Nanobody design against a MaoC-like domain-containing protein from Candidatus Curtissbacteria

Target sequence: MEFEPVTKEITQGMINNWADVIGDHNPIHIDEEYAKTTQFGGTIAHGTLLLAFVDQLMVRELSDRWLKGGWSFRSKIRLPVRPGDTVRVVANEVDGDINLEWLNQKDETLITGIVNFQ

Starting nanobody: DVQLVESGGGLVQPGGSLRLSCAASGRTSSIKAYGWFRQAPGKAREFVVAISNDRFTLDAVSLEGRFTISRDNAKNTVYLQINSLRPEDTAVYYCASIPRDLGFDLEYDDLYDYWGQGTLVTVSS

Here is the predicted structure of the unmutated complex.
């Protein structure tokens, strides 16, 4: 069963606002001059922001099944997310588990994950 | 402050398995996440796997899922199960902790506040 995707256009403004909301002002996210000197070559979105898209999708699709807990989430990150990316989080249910994938505007896989229910 | 002590390293045969432990002490109630990193001789330190709570884990893509993290919050201990060991897994393995949930940023070693001294894993050829 395939769920309706969650799609977000990532901007530096969104990243800066998220930094204020969660109190994470690490310069790799908000300081373009600093971030250019790092392995990333520019600012990147917070890992917590990308994880919050899963909550949005799962609350919408699973409601109390998600909110009551008892699940585990295992993931791998392949590529960072940058200002200017459009991120599409897709999900499908297979045998009671949820397979997740974050894709960018070029259909490159950014993140994969599996939610296991018990 | 938090102190981390790794144990369980040693010499193993290729194809074997090993379980590393990381015991935390001090202000352990502040810990939100643990990570495992490794450094082979002459190479940069690389991310292995992290866990932010019992429900979220993040694995390095390059390690093909052979590394499994788990934590026992009652014992303030995190574990690394290493399966199907290969000679290229020879490295010093480090445990690290951080008092913040960072989601997918848990792969970045410079964000971790506390580090253990490491435990050596040697895979014979």
């Amino acid at each position: 069963m395939e769920f309706e995707p969650v799609t977000k256009e990532i901007t530096q403004g969104m990243i800066n606002n998220w930094a204020d909301v969660i109190g994470d002002h690490n310069p790799i996210h908000i300081d373009e001059e600093y971030a250019k000197t790092t392995q990333f070559g520019g600012t990147i979105a917070h890992g917590t922001l990308l994880l919050a898209f899963v909550d949005q999708l799962m609350v919408r699709e699973l409601s109390d099944r998600w909110l009551k807990g008892g699940w585990s989430f295992r993931s791998k990150i392949r590529l960072p997310v940058r200002p200017g990316d459009t991120v599409r989080v897709v999900a499908n249910e297979v045998d009671g588990d949820i397979n997740l994938e974050w894709l960018n505007q070029k259909d490159e896989t950014l993140i994969t994950g599996i939610v296991n229910f018990q | 402050d938090v102190q981390l002590v790794e144990s369980g390293g040693g010499l193993v045969q290729p194809g074997g398995s090993l379980r590393l432990s990381c015991a935390a002490s001090g202000r352990t109630s502040s810990i939100k996440a643990y990570g495992w990193f490794r450094q082979a001789p002459g190479k940069a330190r690389e991310f292995v796997v992290a866990i932010s709570n019992d429900r979220f884990t993040l694995d390095a893509v390059s390690l093909e899922g052979r590394f499994t993290i788990s934590r026992d919050n009652a014992k303030n201990t995190v574990y690394l199960q290493i399966n199907s060991l290969r000679p290229e897994d020879t490295a010093v393995y480090y445990c690290a902790s951080i008092p913040r949930d960072l989601g997918f940023d848990l792969e970045y070693d410079d964000l971790y506040d506390y580090w253990g001294q490491g435990t050596l894993v040697t895979v014979s050829s």

The site comprised a target strand (S72–I77), a helical patch (G47, T48, L50, L51), nearby W102 and I111, and flanking residues such as H29 and F40. The nanobody's CDR2 paired with the strand through backbone hydrogen bonds, while CDR3 reached the helical patch and its surroundings. Numbering is sequential along each chain, not by an antibody scheme.

All structures and binding effects here, however plausible, were computed rather than measured. Each round made replacements in the parent, the best nanobody up to that point.

Round 1. F104→L/Y108→L changed two CDR3 aromatics. Binder F104 had packed against target G47, L50, L51, W102 and I111, and binder Y108 against target F40 and I44. Predicted affinity was much lower, and the variant could not be placed reliably. Leucine may have filled the hydrophobic pocket around binder position 104 less well, though the replacements were not tested separately.

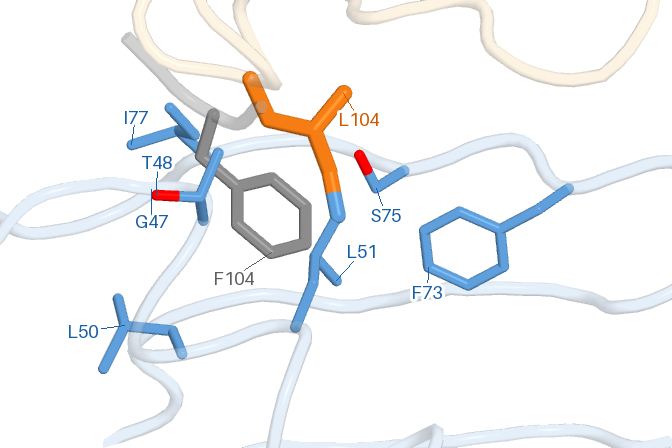
F104→L among target G47, L50, L51 and F73, with the old side chain gray, the new one orange and target residues blue. Here and below, any dashes link polar atoms that lie close in one sampled model; only those that persist from model to model count as bonds in the text.

Round 2. F56→E/L58→T was made in CDR2, where F56 had rested on target L51 and F73, and L58 on target S75, K76 and I77. The variant was predicted to bind far worse, with no dependable binding geometry. A charge and a short polar side chain probably suited these hydrophobic contacts poorly.

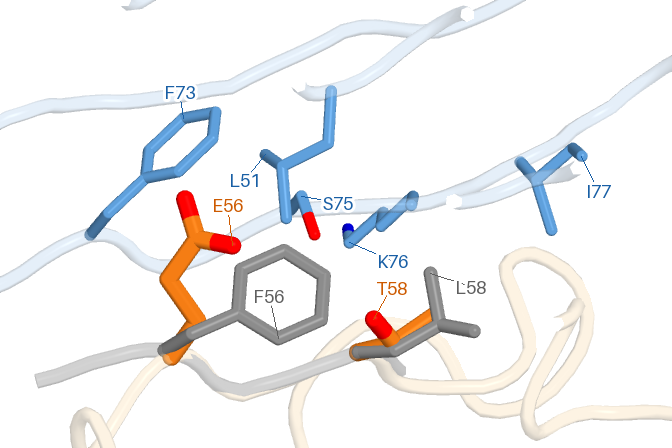
F56→E/L58→T overlaid on the parent's pose, with target L51, F73 and S75–I77.

Round 3. F104→L/L111→T altered the CDR3 pocket residue along with a leucine that had only grazed target N26. Predicted binding was greatly reduced, and the model settled on no clear arrangement. Sharing F104→L with round 1 made the lost ring a suspect, without isolating it.

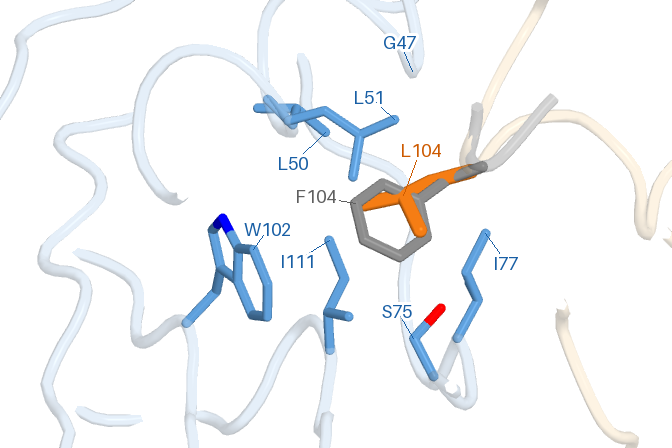
F104→L beside target G47, L50, L51, W102 and I111.

Round 4. In R55→P/L102→I, the CDR2 arginine had packed on target W71 and shared a backbone hydrogen bond with target F73. The CDR3 leucine had brushed target D24, G47 and T48. Predicted affinity was far lower, and the placement was uncertain. Proline restricts the backbone and lacks an amide hydrogen, so it may have disturbed the strand pairing.

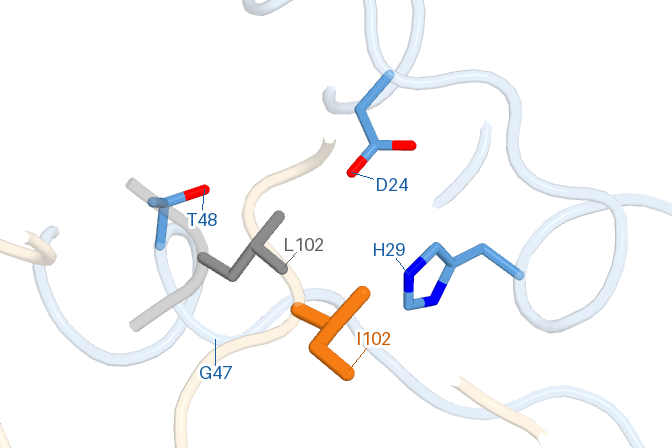
L102→I near target D24, H29, G47 and T48.

Round 5. R55→Y/D101→N replaced the same arginine and a CDR3 aspartate lightly touching target T48. This nanobody was predicted to bind worse. Yet both new residues kept the old contacts, and binder D59, V61 and F104 gained packing on target R74, K76 and F73, respectively. The contacts did not explain the loss.

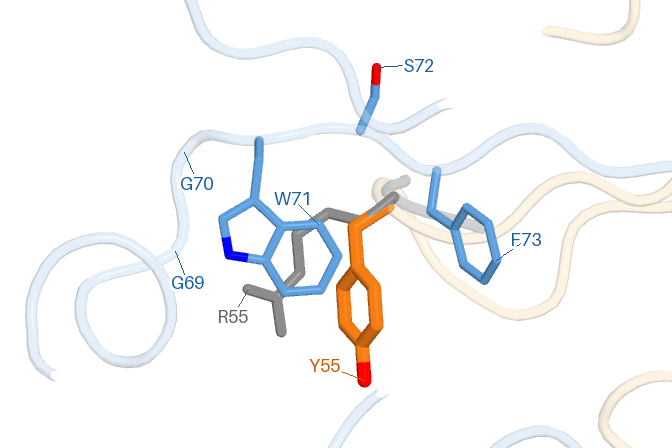
R55→Y alongside target G69–F73.

Round 6. F56→Y/D59→P affected the CDR2 ring on target L51 and F73, and an aspartate that had packed on target K76 and paired its backbone with target S75. Predicted binding was sharply reduced, with no trustworthy complex to inspect. The added hydroxyl may have fitted badly in a nonpolar spot, or proline may have disrupted the pairing.

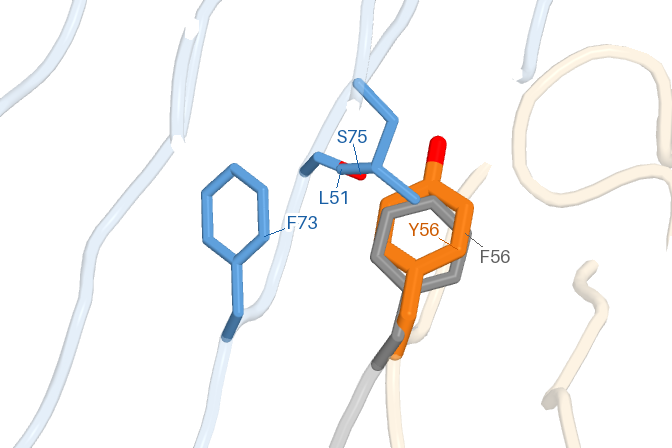
F56→Y superimposed on the parent's pose, with target L51, F73 and S75.

Round 7. I98→V/E107→Y was made in CDR3, where I98 had no persistent target contact and E107 lay against target I77. Predicted affinity was higher, and this variant became the parent. Binder V98 stayed clear of the target, while Y107 kept the contact with target I77. Binder V61, F104 and L111 gained packing on target K76, F73 and I28, respectively. An aromatic ring plausibly suited the isoleucine better than a carboxylate, although I98→V may have contributed.

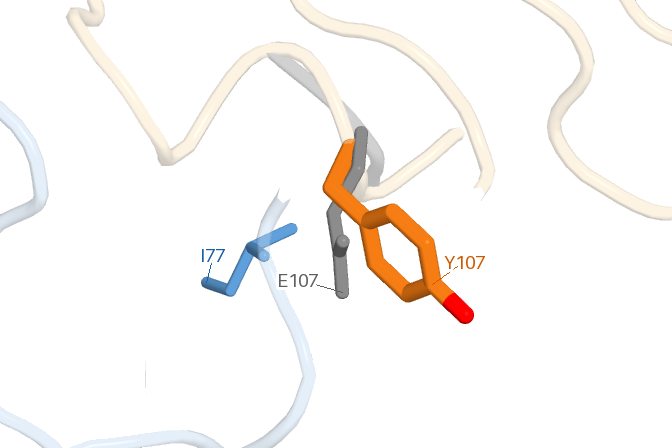
E107→Y next to target I77.

Round 8. R55→L/F56→W changed CDR2 neighbors, the first touching target W71 and F73, the second target L51, F73 and now S75. The pair was predicted to bind much worse and gave no reliable docked structure. Both new residues were hydrophobic, so that property alone seemed insufficient, and tryptophan may have been too bulky.

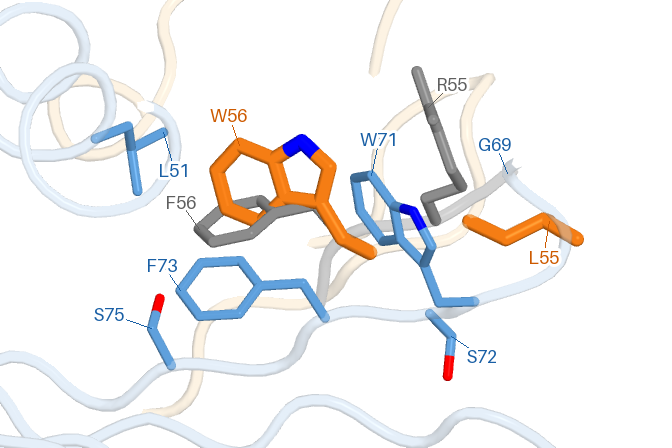
R55→L/F56→W with target L51, W71, S72, F73 and S75.

Round 9. F56→S/D105→N replaced that CDR2 ring and a CDR3 aspartate. Binder D105 had hydrogen-bonded to target H29 and the G47 backbone and packed on target H46, despite sitting near the like-charged target D24. Predicted affinity was much lower, and the binding mode was unresolved. Any relief of repulsion was presumably outweighed by losing the ring, weakening the hydrogen bonds, or both.

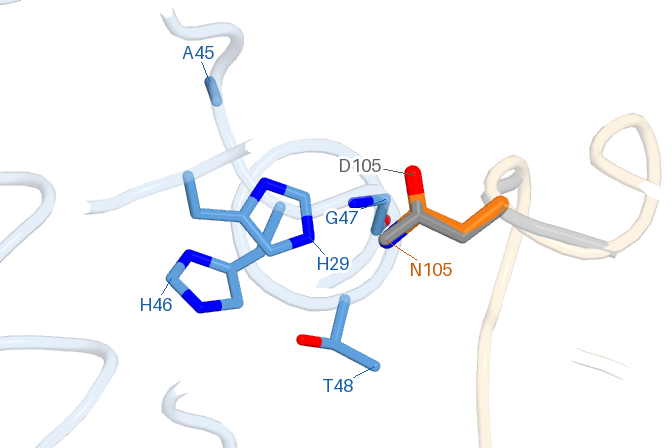
D105→N laid onto the parent's pose, with target H29 and A45–T48.

Round 10. D59→H/Y108→L involved the CDR2 residue contacting target S75 and K76 and the CDR3 tyrosine on target F40 and I44. Predicted binding was improved, and both replacements were carried into the new parent. Binder H59 kept the backbone bond to target S75 but no longer packed on K76, and binder L108 retained only target F40. Binder D105 gained packing on target G47, while binder L111 left target I28. These contacts offered no clear reason for the gain. Still, leucine was tolerated at binder position 108 here, pointing further toward F104→L in round 1.

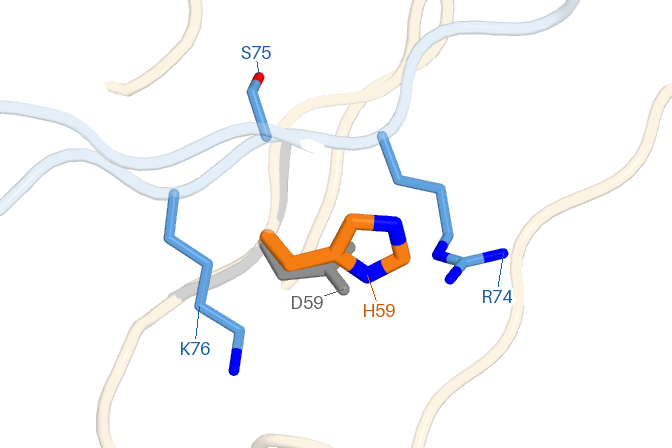
D59→H beside target R74, S75 and K76.

Round 11. R55→G/D105→P replaced the binder arginine contacting target W71, S72 and F73, and the aspartate contacting target H29, H46 and G47. The variant was predicted to bind far worse. It adopted a different pose, with binder G55 making no lasting contact and P105 lying on target I77. Losing the packing at one end and the carboxylate's hydrogen bonds at the other probably unseated the nanobody.

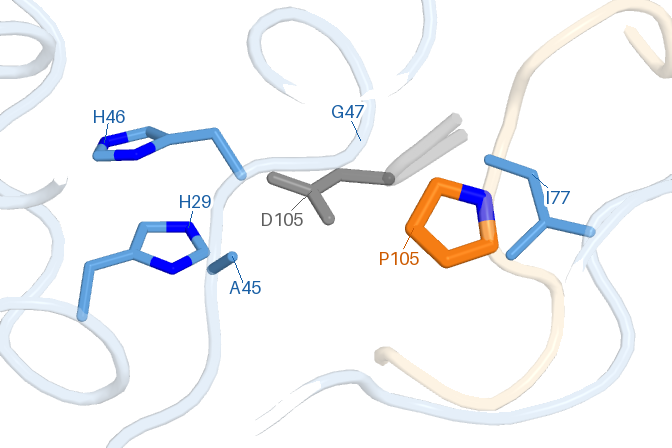
D105→P with target H29, A45–G47 and I77.

Round 12. L58→I/D105→T changed the CDR2 leucine on target S75–I77 and the CDR3 aspartate bonded to target H29 and G47. Predicted binding was strongly reduced, and no convincing pose emerged. Isoleucine branches closer to the backbone and may have packed differently, while threonine could hardly reproduce a carboxylate's bonding.

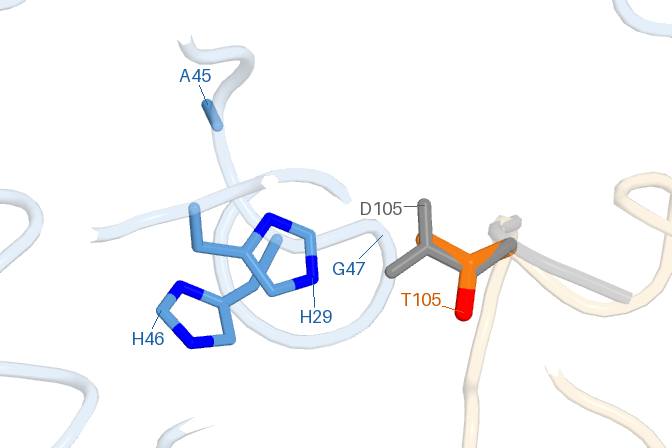
D105→T overlaid on the parent's pose, near target H29 and A45–G47.

Round 13. L58→Y/L111→A replaced the same CDR2 leucine and the CDR3 leucine now resting on target N26. Predicted affinity was far lower. Binder Y58 only skimmed target L51 and S75, and A111 lost steady contact. Binder F104 gained packing on target I77, but D105 lost its packing on target G47. The ring apparently could not sit where leucine had, and alanine was probably too short to reach.

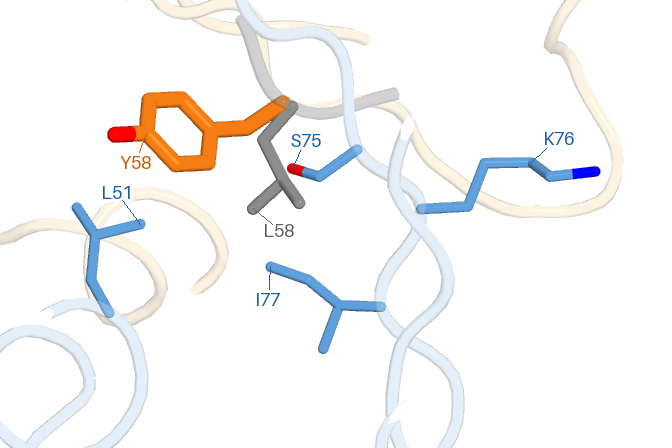
L58→Y with target L51 and S75–I77.

Round 14. L58→R/F104→L paired the leucine on target S75–I77 with the pocket phenylalanine, which by now also touched target S75 and shared a backbone hydrogen bond with target G47. The result was predicted to bind much worse. Binder L104 kept that bond and most pocket contacts, but the pose shifted. Binder R58 moved onto target L51 and F73, which binder F56 left for target W71, and the backbone bond to target F73 passed from binder R55 to H59. This suggested that the strand pairing had slipped, perhaps because arginine fitted the leucine's place poorly.

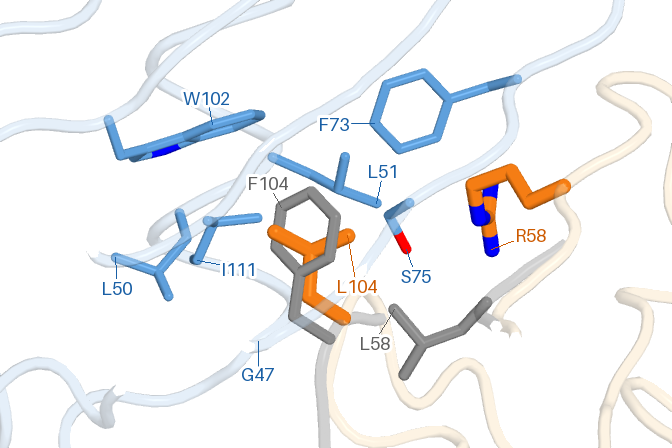
L58→R/F104→L with target G47, L50, L51, F73, S75 and W102.

Round 15. T57→V/L111→I changed the CDR2 threonine whose backbone bonded to target F73 and S75, and the CDR3 leucine on target N26. Predicted binding was reduced. Binder V57 preserved the bonds and added packing on target R74, and binder H59 gained a backbone bond to target I77. However, binder I111 only grazed target N26, and binder F104 and D105 lost packing on target S75 and G47, respectively. Looser CDR3 packing may have outweighed the CDR2 gains.

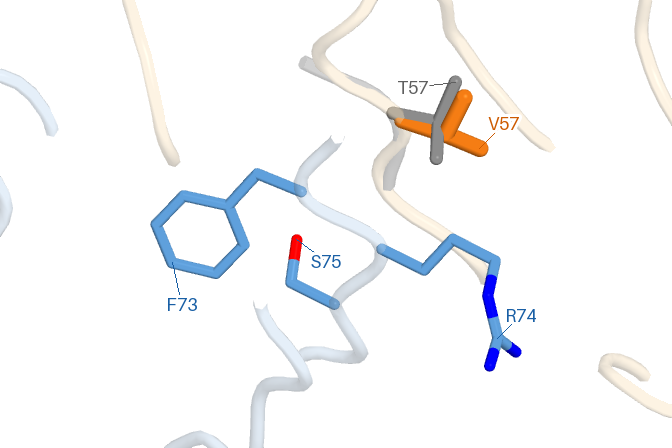
T57→V against target F73, R74 and S75.

The best design came from round 10 and carried D59→H/I98→V/E107→Y/Y108→L. It was predicted to bind far better than the starting nanobody. Its confidently modelled interface also included framework contacts, with binder V61 on target R78 and binder E64 forming a salt bridge to target K76.

Final nanobody: DVQLVESGGGLVQPGGSLRLSCAASGRTSSIKAYGWFRQAPGKAREFVVAISNDRFTLHAVSLEGRFTISRDNAKNTVYLQINSLRPEDTAVYYCASVPRDLGFDLYLDDLYDYWGQGTLVTVSS

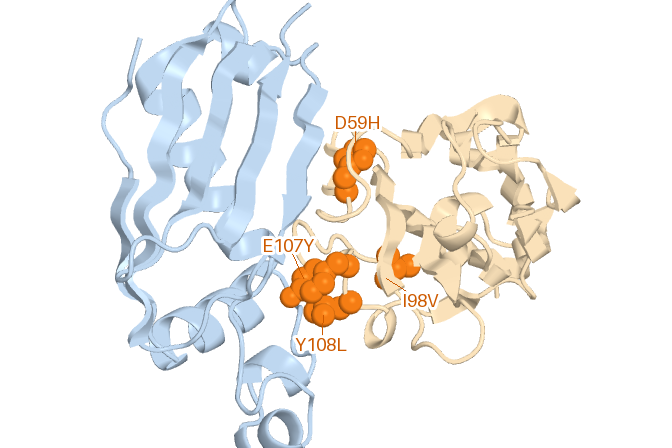
The final complex, with the target pale blue, the binder pale orange and side chains that differ from the start as orange spheres.

Because replacements came in pairs, preferences at single positions remain inferences. Against this target, the predictions favored a CDR2 backbone paired with target F73 and S75, keeping binder R55 on target W71, T57 along the strand, and the hydrophobic F56 and L58 on target L51/F73 and S75–I77. In CDR3 they favored phenylalanine at 104 for the pocket of target L50, L51, W102 and I111, aspartate at 105 for target H29 and G47, and leucine at 111 for target N26. The room for change lay around these anchors, with tyrosine at binder position 107 on target I77, leucine at 108 on target F40, histidine at 59 and valine at 98. The predictions argued against proline in the paired strand, changes of size, shape or polarity at binder positions 56 and 58, a smaller side chain at 104, and loss of the carboxylate at 105.